A tryptophan sits in a loop of the target, an SMI1 / KNR4 family (SUKH-1) protein from Tenacibaculum, at a site it shares with a helical stretch of acidic and nonpolar residues. A 94-residue minibinder faces this site with its second and third helices.

Target sequence: MKITDSIEKISPDKFGQFVKVYDLNLPNSYTEFILQNNGGYPDKSNFYSKKVGLDFDFDFFYSIDLEYKGNDVLDALDDLVTVNEIIDDYQIEEKELSEFLYPFGQNSGGATYCISTKDEDYGTVYLHYWDGSSLQYVCGSFEEFIEGLK

Starting binder: MGLEEIVRRNQGVVAVLQKVDASKLSKEARQYLKVAMKVFFELMEEEDDEKRLHYAHALAKLTIQAVKRIDSDDPALERAKEESERLVAAIESR

Computed backbone of the complex, before any changes:
Amino acid sequence: MKITDSIEKISPDKFGQFVKVYDLNLPNSYTEFILQNNGGYPDKSNFYSKKVGLDFDFDFFYSIDLEYKGNDVLDALDDLVTVNEIIDDYQIEEKELSEFLYPFGQNSGGATYCISTKDEDYGTVYLHYWDGSSLQYVCGSFEEFIEGLK
Amino acid sequence: MGLEEIVRRNQGVVAVLQKVDASKLSKEARQYLKVAMKVFFELMEEEDDEKRLHYAHALAKLTIQAVKRIDSDDPALERAKEESERLVAAIESR
Repeated sequence: MKITDSIEKISPDKFGQFVKVYDLNLPNSYTEFILQNNGGYPDKSNFYSKKVGLDFDFDFFYSIDLEYKGNDVLDALDDLVTVNEIIDDYQIEEKELSEFLYPFGQNSGGATYCISTKDEDYGTVYLHYWDGSSLQYVCGSFEEFIEGLK
Repeated sequence: MGLEEIVRRNQGVVAVLQKVDASKLSKEARQYLKVAMKVFFELMEEEDDEKRLHYAHALAKLTIQAVKRIDSDDPALERAKEESERLVAAIESR
């Protein structure tokens, strides 16, 4: 898999600071990936999920830029946090919790691929749709997702 | 005003919101619109009337906040905001 338009690599020290500041517990496979490829467009755009029996399109990986100048990961994290705060303010019963989701990329429609950081389903990859309450299971790990992109 | 009328009027308001081009909105306006749409889908799937009334109330309030942040001269959005204000008042007077 070739990735184009990655931004400058994030150093291990800066990534460690980012993870600490945001209190994240991320899978090793993602950490290895983001340290080598800071965002960008893969030459593979489809994942077939055997468990779900569906094809999922993929557009690009989110980048981390700690100066917060169009940083895809930080922008998507802020969106998830803010949406959860609004949901809490209006006392809406949440069927699918988004507060344990780490956003790593998106499809062409703007839905966000996320890794679960919740103990119960740690590392599971979901597709989060912003125009409703649906959270679609994709596969069991980031490694499986990356290895399955075709 | 009864629950089914409240729901029906909220559906009319949502139809106006669904025509908004989200790509042209500020981040904050998009966030409120996203939550409003989320609450609308929950309302339409809910079978418990107490919960339906709660979602309808939240939706009307979220619509007001979304329209304020869109900050458009579009008369349809202004009418949707005014309708939502009437819905909030009706629900809170129950």

Each round ranks a variant against the running best, initially the starting binder. Edited residues always belong to the binder. Every structure and every effect on binding described here is computed, not measured.

Problem: In helix 2, Gln31 hydrogen-bonds to target Asp79 and touches Thr82, Tyr32 meets target Ile86, Val35 nestles among target Val83, Ile86 and Ile87, and Glu42 pairs with target Lys95. Would Gln31→His/Tyr32→Ile/Val35→Leu/Glu42→Trp be considered affinity-maturing?

Solution: No, it erodes predicted affinity, and no reliable pose emerges. Crowding at position 35 or the loss of the Glu42 charge could be responsible, but the edits cannot be separated.

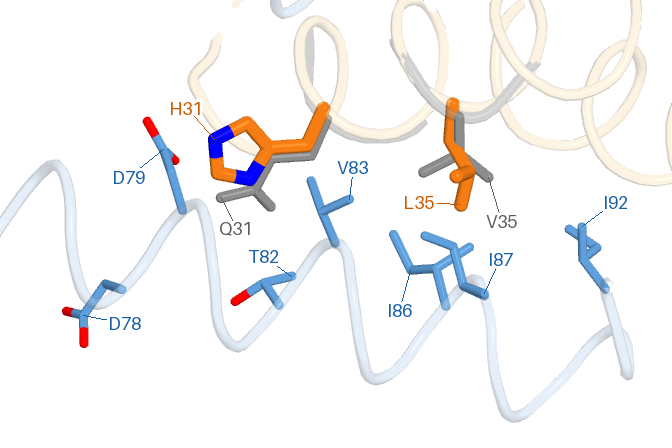
Gln31→His/Val35→Leu is laid onto the earlier pose, with old side chains gray, new ones orange, and target residues, including Asp79, Val83 and Ile86, blue. The close-ups each come from a single predicted structure, whose polar contacts are dashed; the text follows the consensus of the predictions, so the two can differ.

Problem: Val39 in helix 2 rests against target Ile92. May I ask whether Val39→Phe is bad news for binding?

Solution: Yes, the prediction is bad news. The binder cannot be placed with confidence, perhaps because the ring is too large for the space valine fills.

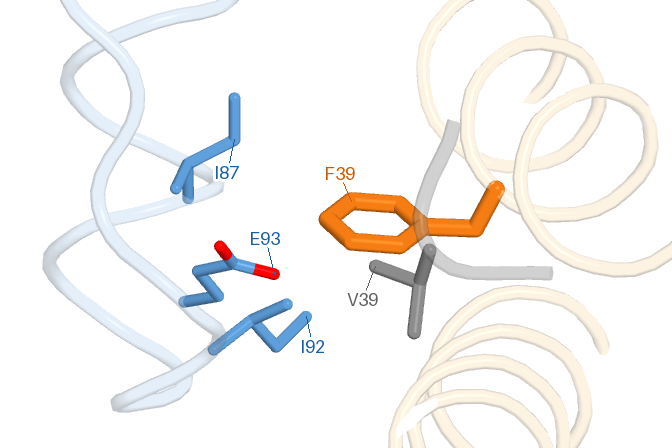
Val39→Phe is shown with target Ile87, Ile92 and Glu93.

Problem: Phe41 in helix 2 lies against target loop residues Asp131 and Gly132. In short, what is the expected effect of Phe41→Arg?

Solution: It is expected to diminish binding. Arginine could in principle pair with the aspartate, but no dependable pose results. A flat ring may suit this stretch of loop better.

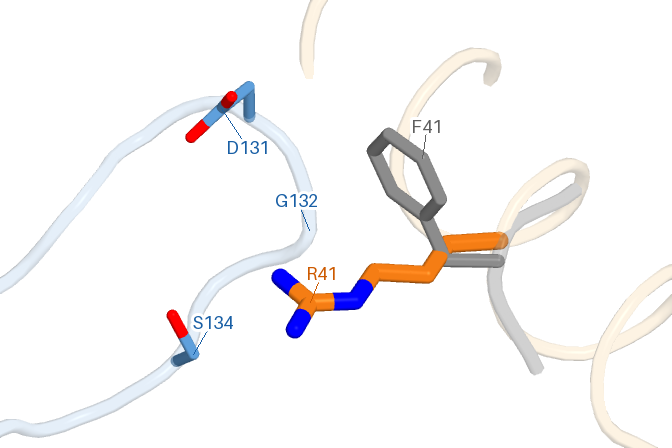
Phe41→Arg is shown with target Asp131, Gly132 and Ser134.

Problem: Lys27 forms a salt bridge with target Asp75, Met37 grazes target Asp131, and Val39 and Tyr55 both contact target Ile92. Does Lys27→Glu/Met37→Ala/Val39→Pro/Tyr55→Phe enhance binding?

Solution: No, it reduces predicted binding and leaves the pose uncertain. Proline may distort helix 2, and glutamate may repel target Asp75, though neither is tested alone.

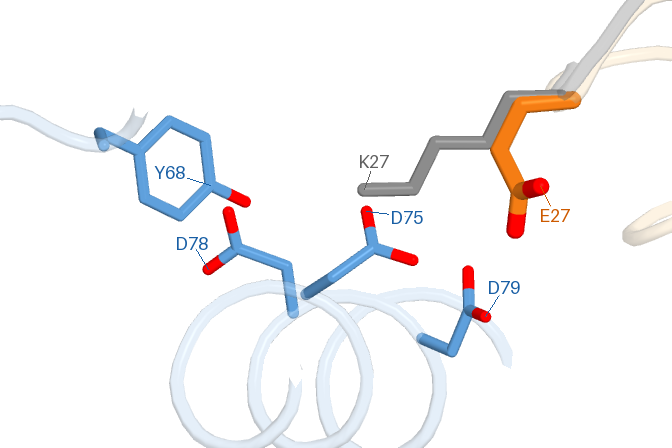
Lys27→Glu is laid onto the earlier pose beside target Asp75, Asp78 and Asp79.

Problem: Gln31 hydrogen-bonds to target Asp79, while Lys38, further along helix 2, touches target Ile87 and Ser133 and pairs with Glu94. With Gln31→Asn/Lys38→His, is binding tightened or loosened?

Solution: Seemingly neither, as modelled, so the edits are not kept. Asn31 touches target Thr82 and Val83, and His38 meets target Leu97. Binder Lys27 gains a salt bridge to target Asp79, while binder Lys51 loses its bridge to target Glu93. The gains and losses may cancel.

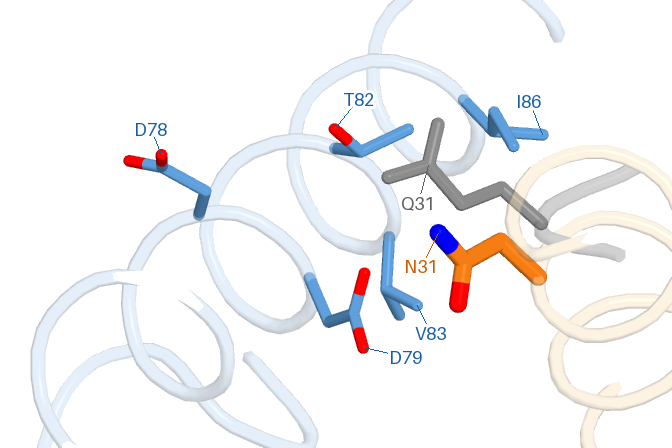
Gln31→Asn is shown with target Asp79, Thr82 and Val83.

Problem: Val39 touches target Ile92, and Phe41 touches target Asp131 and Gly132. In helix 3, Lys51 pairs with target Glu93 and Lys61 leans on target Tyr90. Is Val39→Met/Phe41→Asn/Lys51→Asn/Lys61→Val positive, negative or null for affinity?

Solution: Most likely negative, by prediction. No trustworthy pose explains why, although positions 39 and 41 also fare poorly when edited singly.

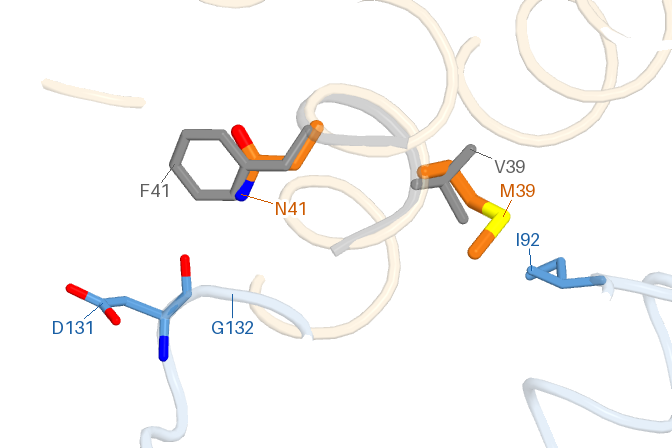
Val39→Met/Phe41→Asn is laid onto the earlier pose beside target Ile92, Asp131 and Gly132.

Problem: Lys27 and Gln31 make polar contacts with target Asp75 and Asp79, respectively. Would Lys27→Tyr/Gln31→Trp mature affinity?

Solution: No, computed affinity erodes, and the binder's placement is unclear. Bulky aromatics may be a poor match for this acidic patch.

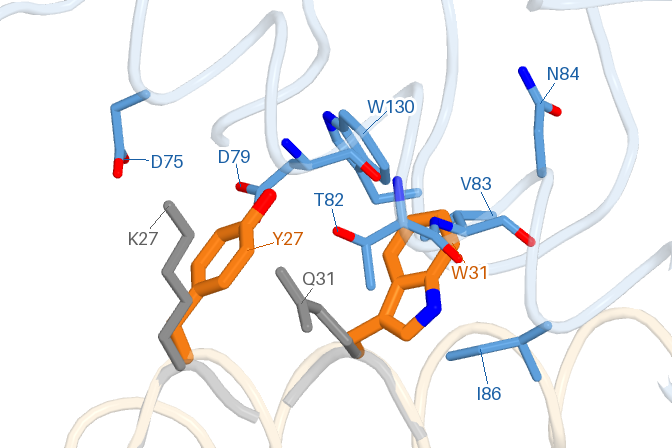
Lys27→Tyr/Gln31→Trp is laid onto the earlier pose beside target Asp75, Asp79 and Thr82.

Problem: Tyr32 rests on target Ile86, and Leu62 in helix 3 on target Tyr90. Might I ask whether Tyr32→Phe/Leu62→Tyr is bad news for binding?

Solution: Yes, it is predicted to be, and no convincing pose appears. Tyrosine may crowd target Tyr90, or the hydroxyl at position 32 may matter.

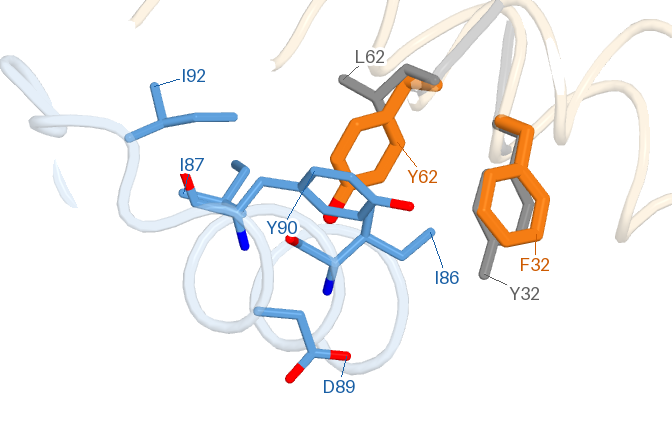
Tyr32→Phe/Leu62→Tyr is laid onto the earlier pose beside target Ile86 and Tyr90.

Problem: In helix 2, Lys34 lies against target Trp130, and Lys38 contacts target Ile87, Glu94 and Ser133. Briefly, what is the expected effect of Lys34→Ser/Lys38→Leu?

Solution: It is expected to enhance binding greatly, and the variant becomes the running best. Ser34 hydrogen-bonds to the target's Trp130 backbone and to its Ser133. Leu38 gives up the salt bridge and settles against target Ile87, Lys95 and Gly132. A small polar group and a nonpolar neighbour plausibly fit more closely than two long lysines, but the credit belongs to the pair.

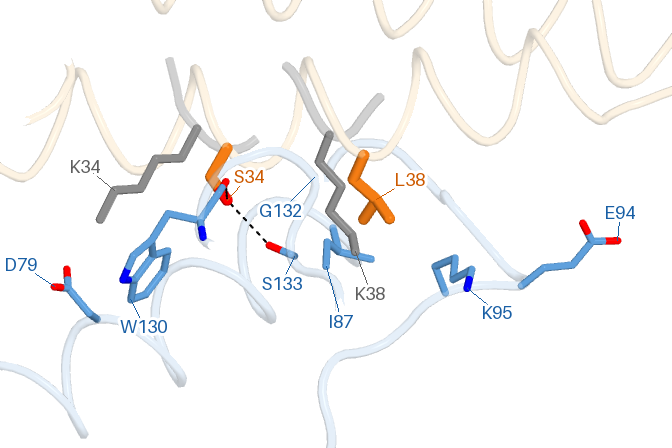
Lys34→Ser/Lys38→Leu is shown with target Ile87, Lys95, Trp130 and Ser133.

Problem: Gln31 hydrogen-bonds to target Asp79, Leu33 has no steady contact, Glu42 pairs with target Lys95, and Gln65 grazes target Tyr90. Does Gln31→His/Leu33→Tyr/Glu42→Leu/Gln65→Glu enhance binding?

Solution: Yes, it enhances predicted binding, and all four edits carry forward. His31 keeps the hydrogen bond, Tyr33 reaches target Asp131, Leu42 touches target Glu94, and Glu65 stays marginal. Binder Ser34 adds a hydrogen bond to the backbone of target Ser133. Fuller coverage of the tryptophan's loop may explain the gain, though no edit is isolated.

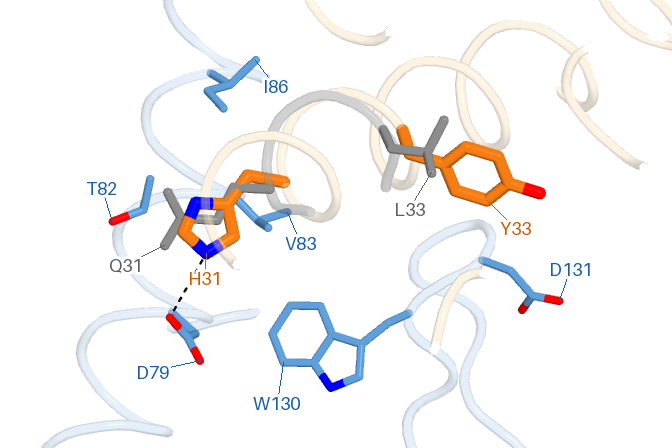
Gln31→His/Leu33→Tyr is shown with target Asp79, Trp130 and Asp131.

Problem: Ser23, in a loop, brushes target Gly109, and Arg30 pairs with target Asp79 while lying on Trp130. Val35 meets target Ile86 and Ile87, and Leu62 meets target Tyr90. With Ser23→Asn/Arg30→Gly/Val35→Leu/Leu62→Gln, is binding tightened or loosened?

Solution: Greatly loosened, by the look of the prediction, with no settled pose. Glycine may weaken helix 2, while the edits at 35 and 62 may spoil nonpolar packing.

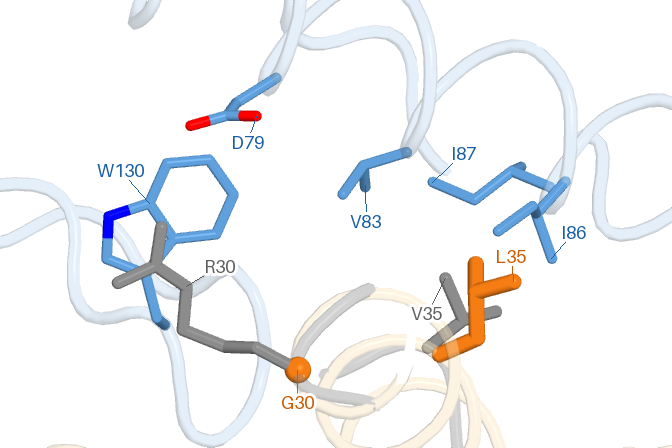
Arg30→Gly/Val35→Leu is laid onto the earlier pose beside target Asp79, Ile86, Ile87 and Trp130.

Problem: His31 hydrogen-bonds to target Asp79, whereas Ser84 in helix 4 has no steady partner on the target. How does His31→Glu/Ser84→Ala rate for affinity: positive, negative or null?

Solution: Most likely null, as computed, and the running best stands. Glu31 still touches target Thr82 and Val83 but sits near the like charges of target Asp78 and Asp79. New contacts from binder Lys27 to target Asp78 and the Asp75 backbone may offset the repulsion.

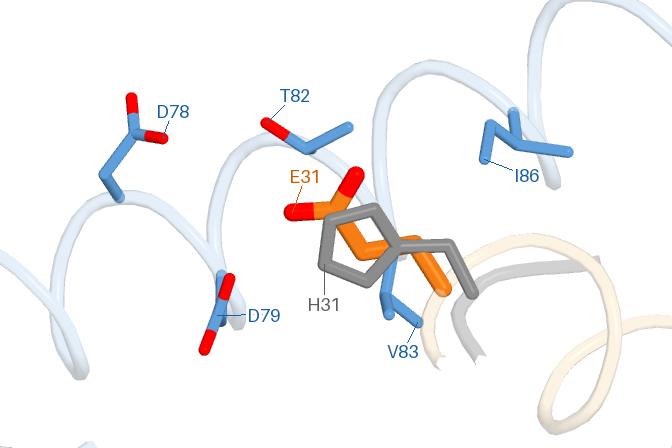
His31→Glu is shown with target Asp78, Asp79, Thr82 and Val83.

Problem: Leu38 sits against target Ile87 and Lys95, and Leu62 against target Tyr90. Would Leu38→Asn/Leu62→Lys count as affinity-maturing?

Solution: No, predicted affinity erodes sharply, and the pose becomes unreliable. Polar replacements probably sacrifice nonpolar packing, though each one's share is unknown.

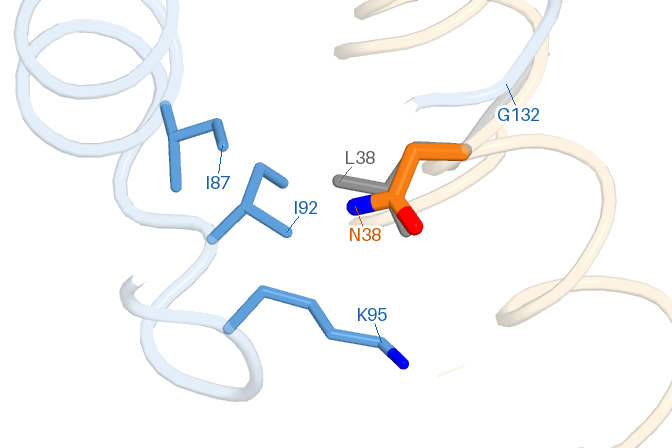
Leu38→Asn is laid onto the earlier pose beside target Ile87, Ile92, Lys95 and Gly132.

Problem: Arg86, in the binder's helix 4, makes no lasting target contact. If you don't mind my asking, is Arg86→Glu bad news for binding?

Solution: No, the prediction is neither good nor bad, and the edit is dropped. Glutamate also finds no partner, so the charge reversal is probably too remote to matter.

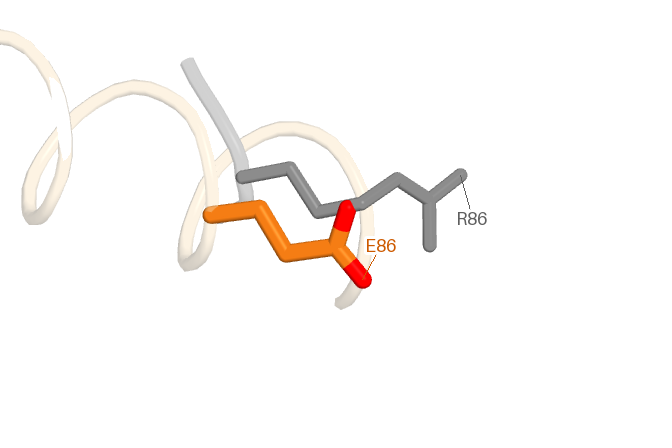
Arg86→Glu is shown with no target residue near enough to draw.

Problem: Tyr33 touches target Asp131, Leu42 meets target Glu94, Lys51 skims that same glutamate, and Tyr55 rests on target Ile92. What effect is expected from Tyr33→Gln/Leu42→Met/Lys51→Ile/Tyr55→Asp?

Solution: Binding is expected to diminish greatly. With no firm pose, the cause is uncertain, but removing both rings and putting a charge beside target Ile92 are plausible costs.

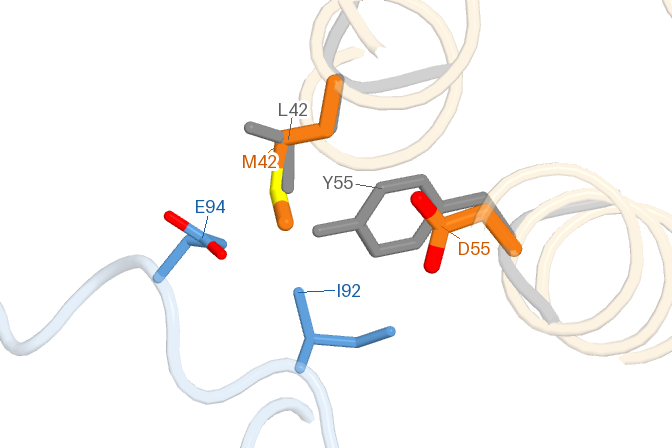
Leu42→Met/Tyr55→Asp is laid onto the earlier pose beside target Ile92 and Glu94.

Problem: Arg30 in helix 2 forms a salt bridge with target Asp79 and lies against target Trp130. Does Arg30→Phe enhance binding?

Solution: No, predicted binding is essentially unaltered, and arginine stays. Phe30 keeps the tryptophan contact without the salt bridge, suggesting that packing here can stand in for charge.

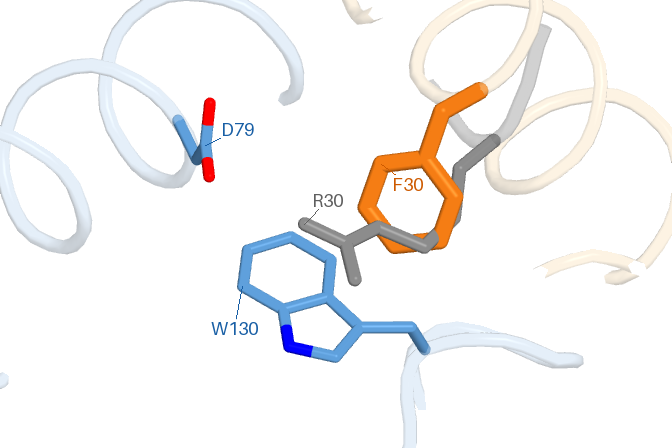
Arg30→Phe is shown with target Asp79 and Trp130.

Problem: His31 hydrogen-bonds to target Asp79 and presses against it and target Thr82 and Val83. With His31→Gln, is binding tightened or loosened?

Solution: Tightened, by the look of the model, giving a new running best. Gln31 keeps the hydrogen bond and the contacts with target Thr82 and Val83. Binder Lys27 moves its salt bridge from target Asp79 to Asp78 and hydrogen-bonds to the Asp75 backbone, while binder Ser23 settles on target Gly109. The flexible amide may fit better, which suggests that histidine is not the source of its round's gain.

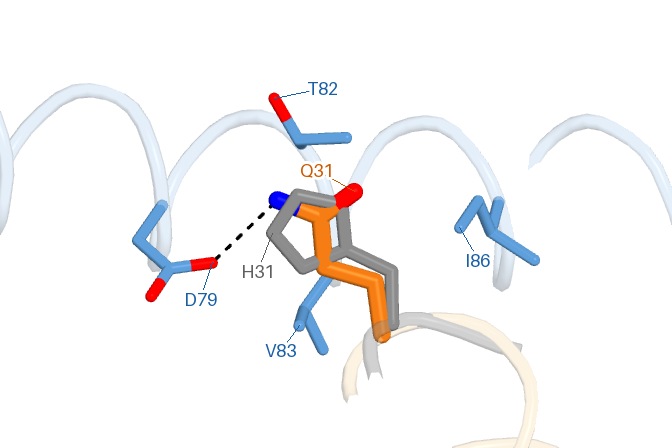
His31→Gln is shown with target Asp79, Thr82, Val83 and Ile86.

Problem: Ala22, in a loop, has no steady target contact, and Leu42 now lies against target Lys95. Is Ala22→Val/Leu42→Glu positive, negative or null for affinity?

Solution: Most likely positive, by prediction, and both edits are kept. Val22 only brushes target Trp130, while Glu42 keeps the contact with target Lys95 and adds a salt bridge. Binder Lys27 loses its bridge to target Asp78. The restored charge pair is the likelier cause, although it is not tested alone.

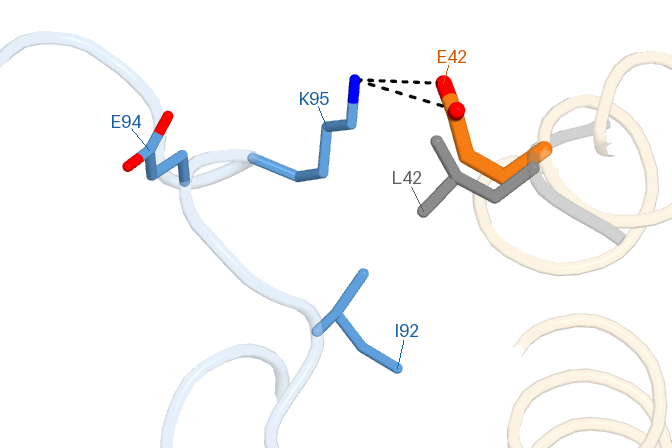
Leu42→Glu is shown with target Ile92, Glu94 and Lys95.

That variant is the overall best and is predicted to bind far better than the start, from which it differs by Ala22→Val/Leu33→Tyr/Lys34→Ser/Lys38→Leu/Gln65→Glu. Its interface is modelled with confidence.

Final binder: MGLEEIVRRNQGVVAVLQKVDVSKLSKEARQYYSVAMLVFFELMEEEDDEKRLHYAHALAKLTIEAVKRIDSDDPALERAKEESERLVAAIESR

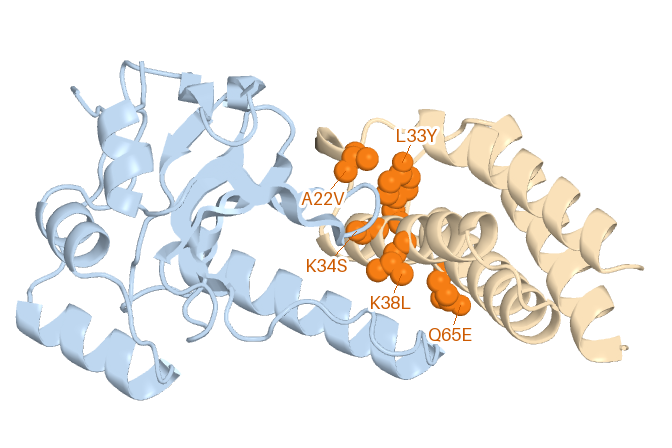
The whole final complex shows the target in pale blue and the binder in pale orange, with side chains that differ from the start as orange spheres.

The predictions favor a binder whose helix 2 matches each patch of the site in turn. Around target Trp130, Asp131 and Ser133, they favor a small hydrogen-bonding serine at binder position 34, together with leucine at 38, probably tyrosine at 33, and arginine or phenylalanine at 30. The target's acidic patch suits binder Lys27 and Gln31, while target Lys95 appears to suit binder Glu42. The target's Ile86, Ile87, Tyr90 and Ile92 are best covered by nonpolar or aromatic side chains: binder Tyr32, Val35, Leu38 and Val39, with Tyr55 and Leu62 from helix 3.

On the binder, the predictions disfavor phenylalanine at 39 and arginine in place of Phe41. Combined edits also argue, less directly, against proline or glycine in helix 2, large aromatics at 27 and 31, extra bulk at 35, and polar or charged replacements for Leu38, Tyr55 and Leu62.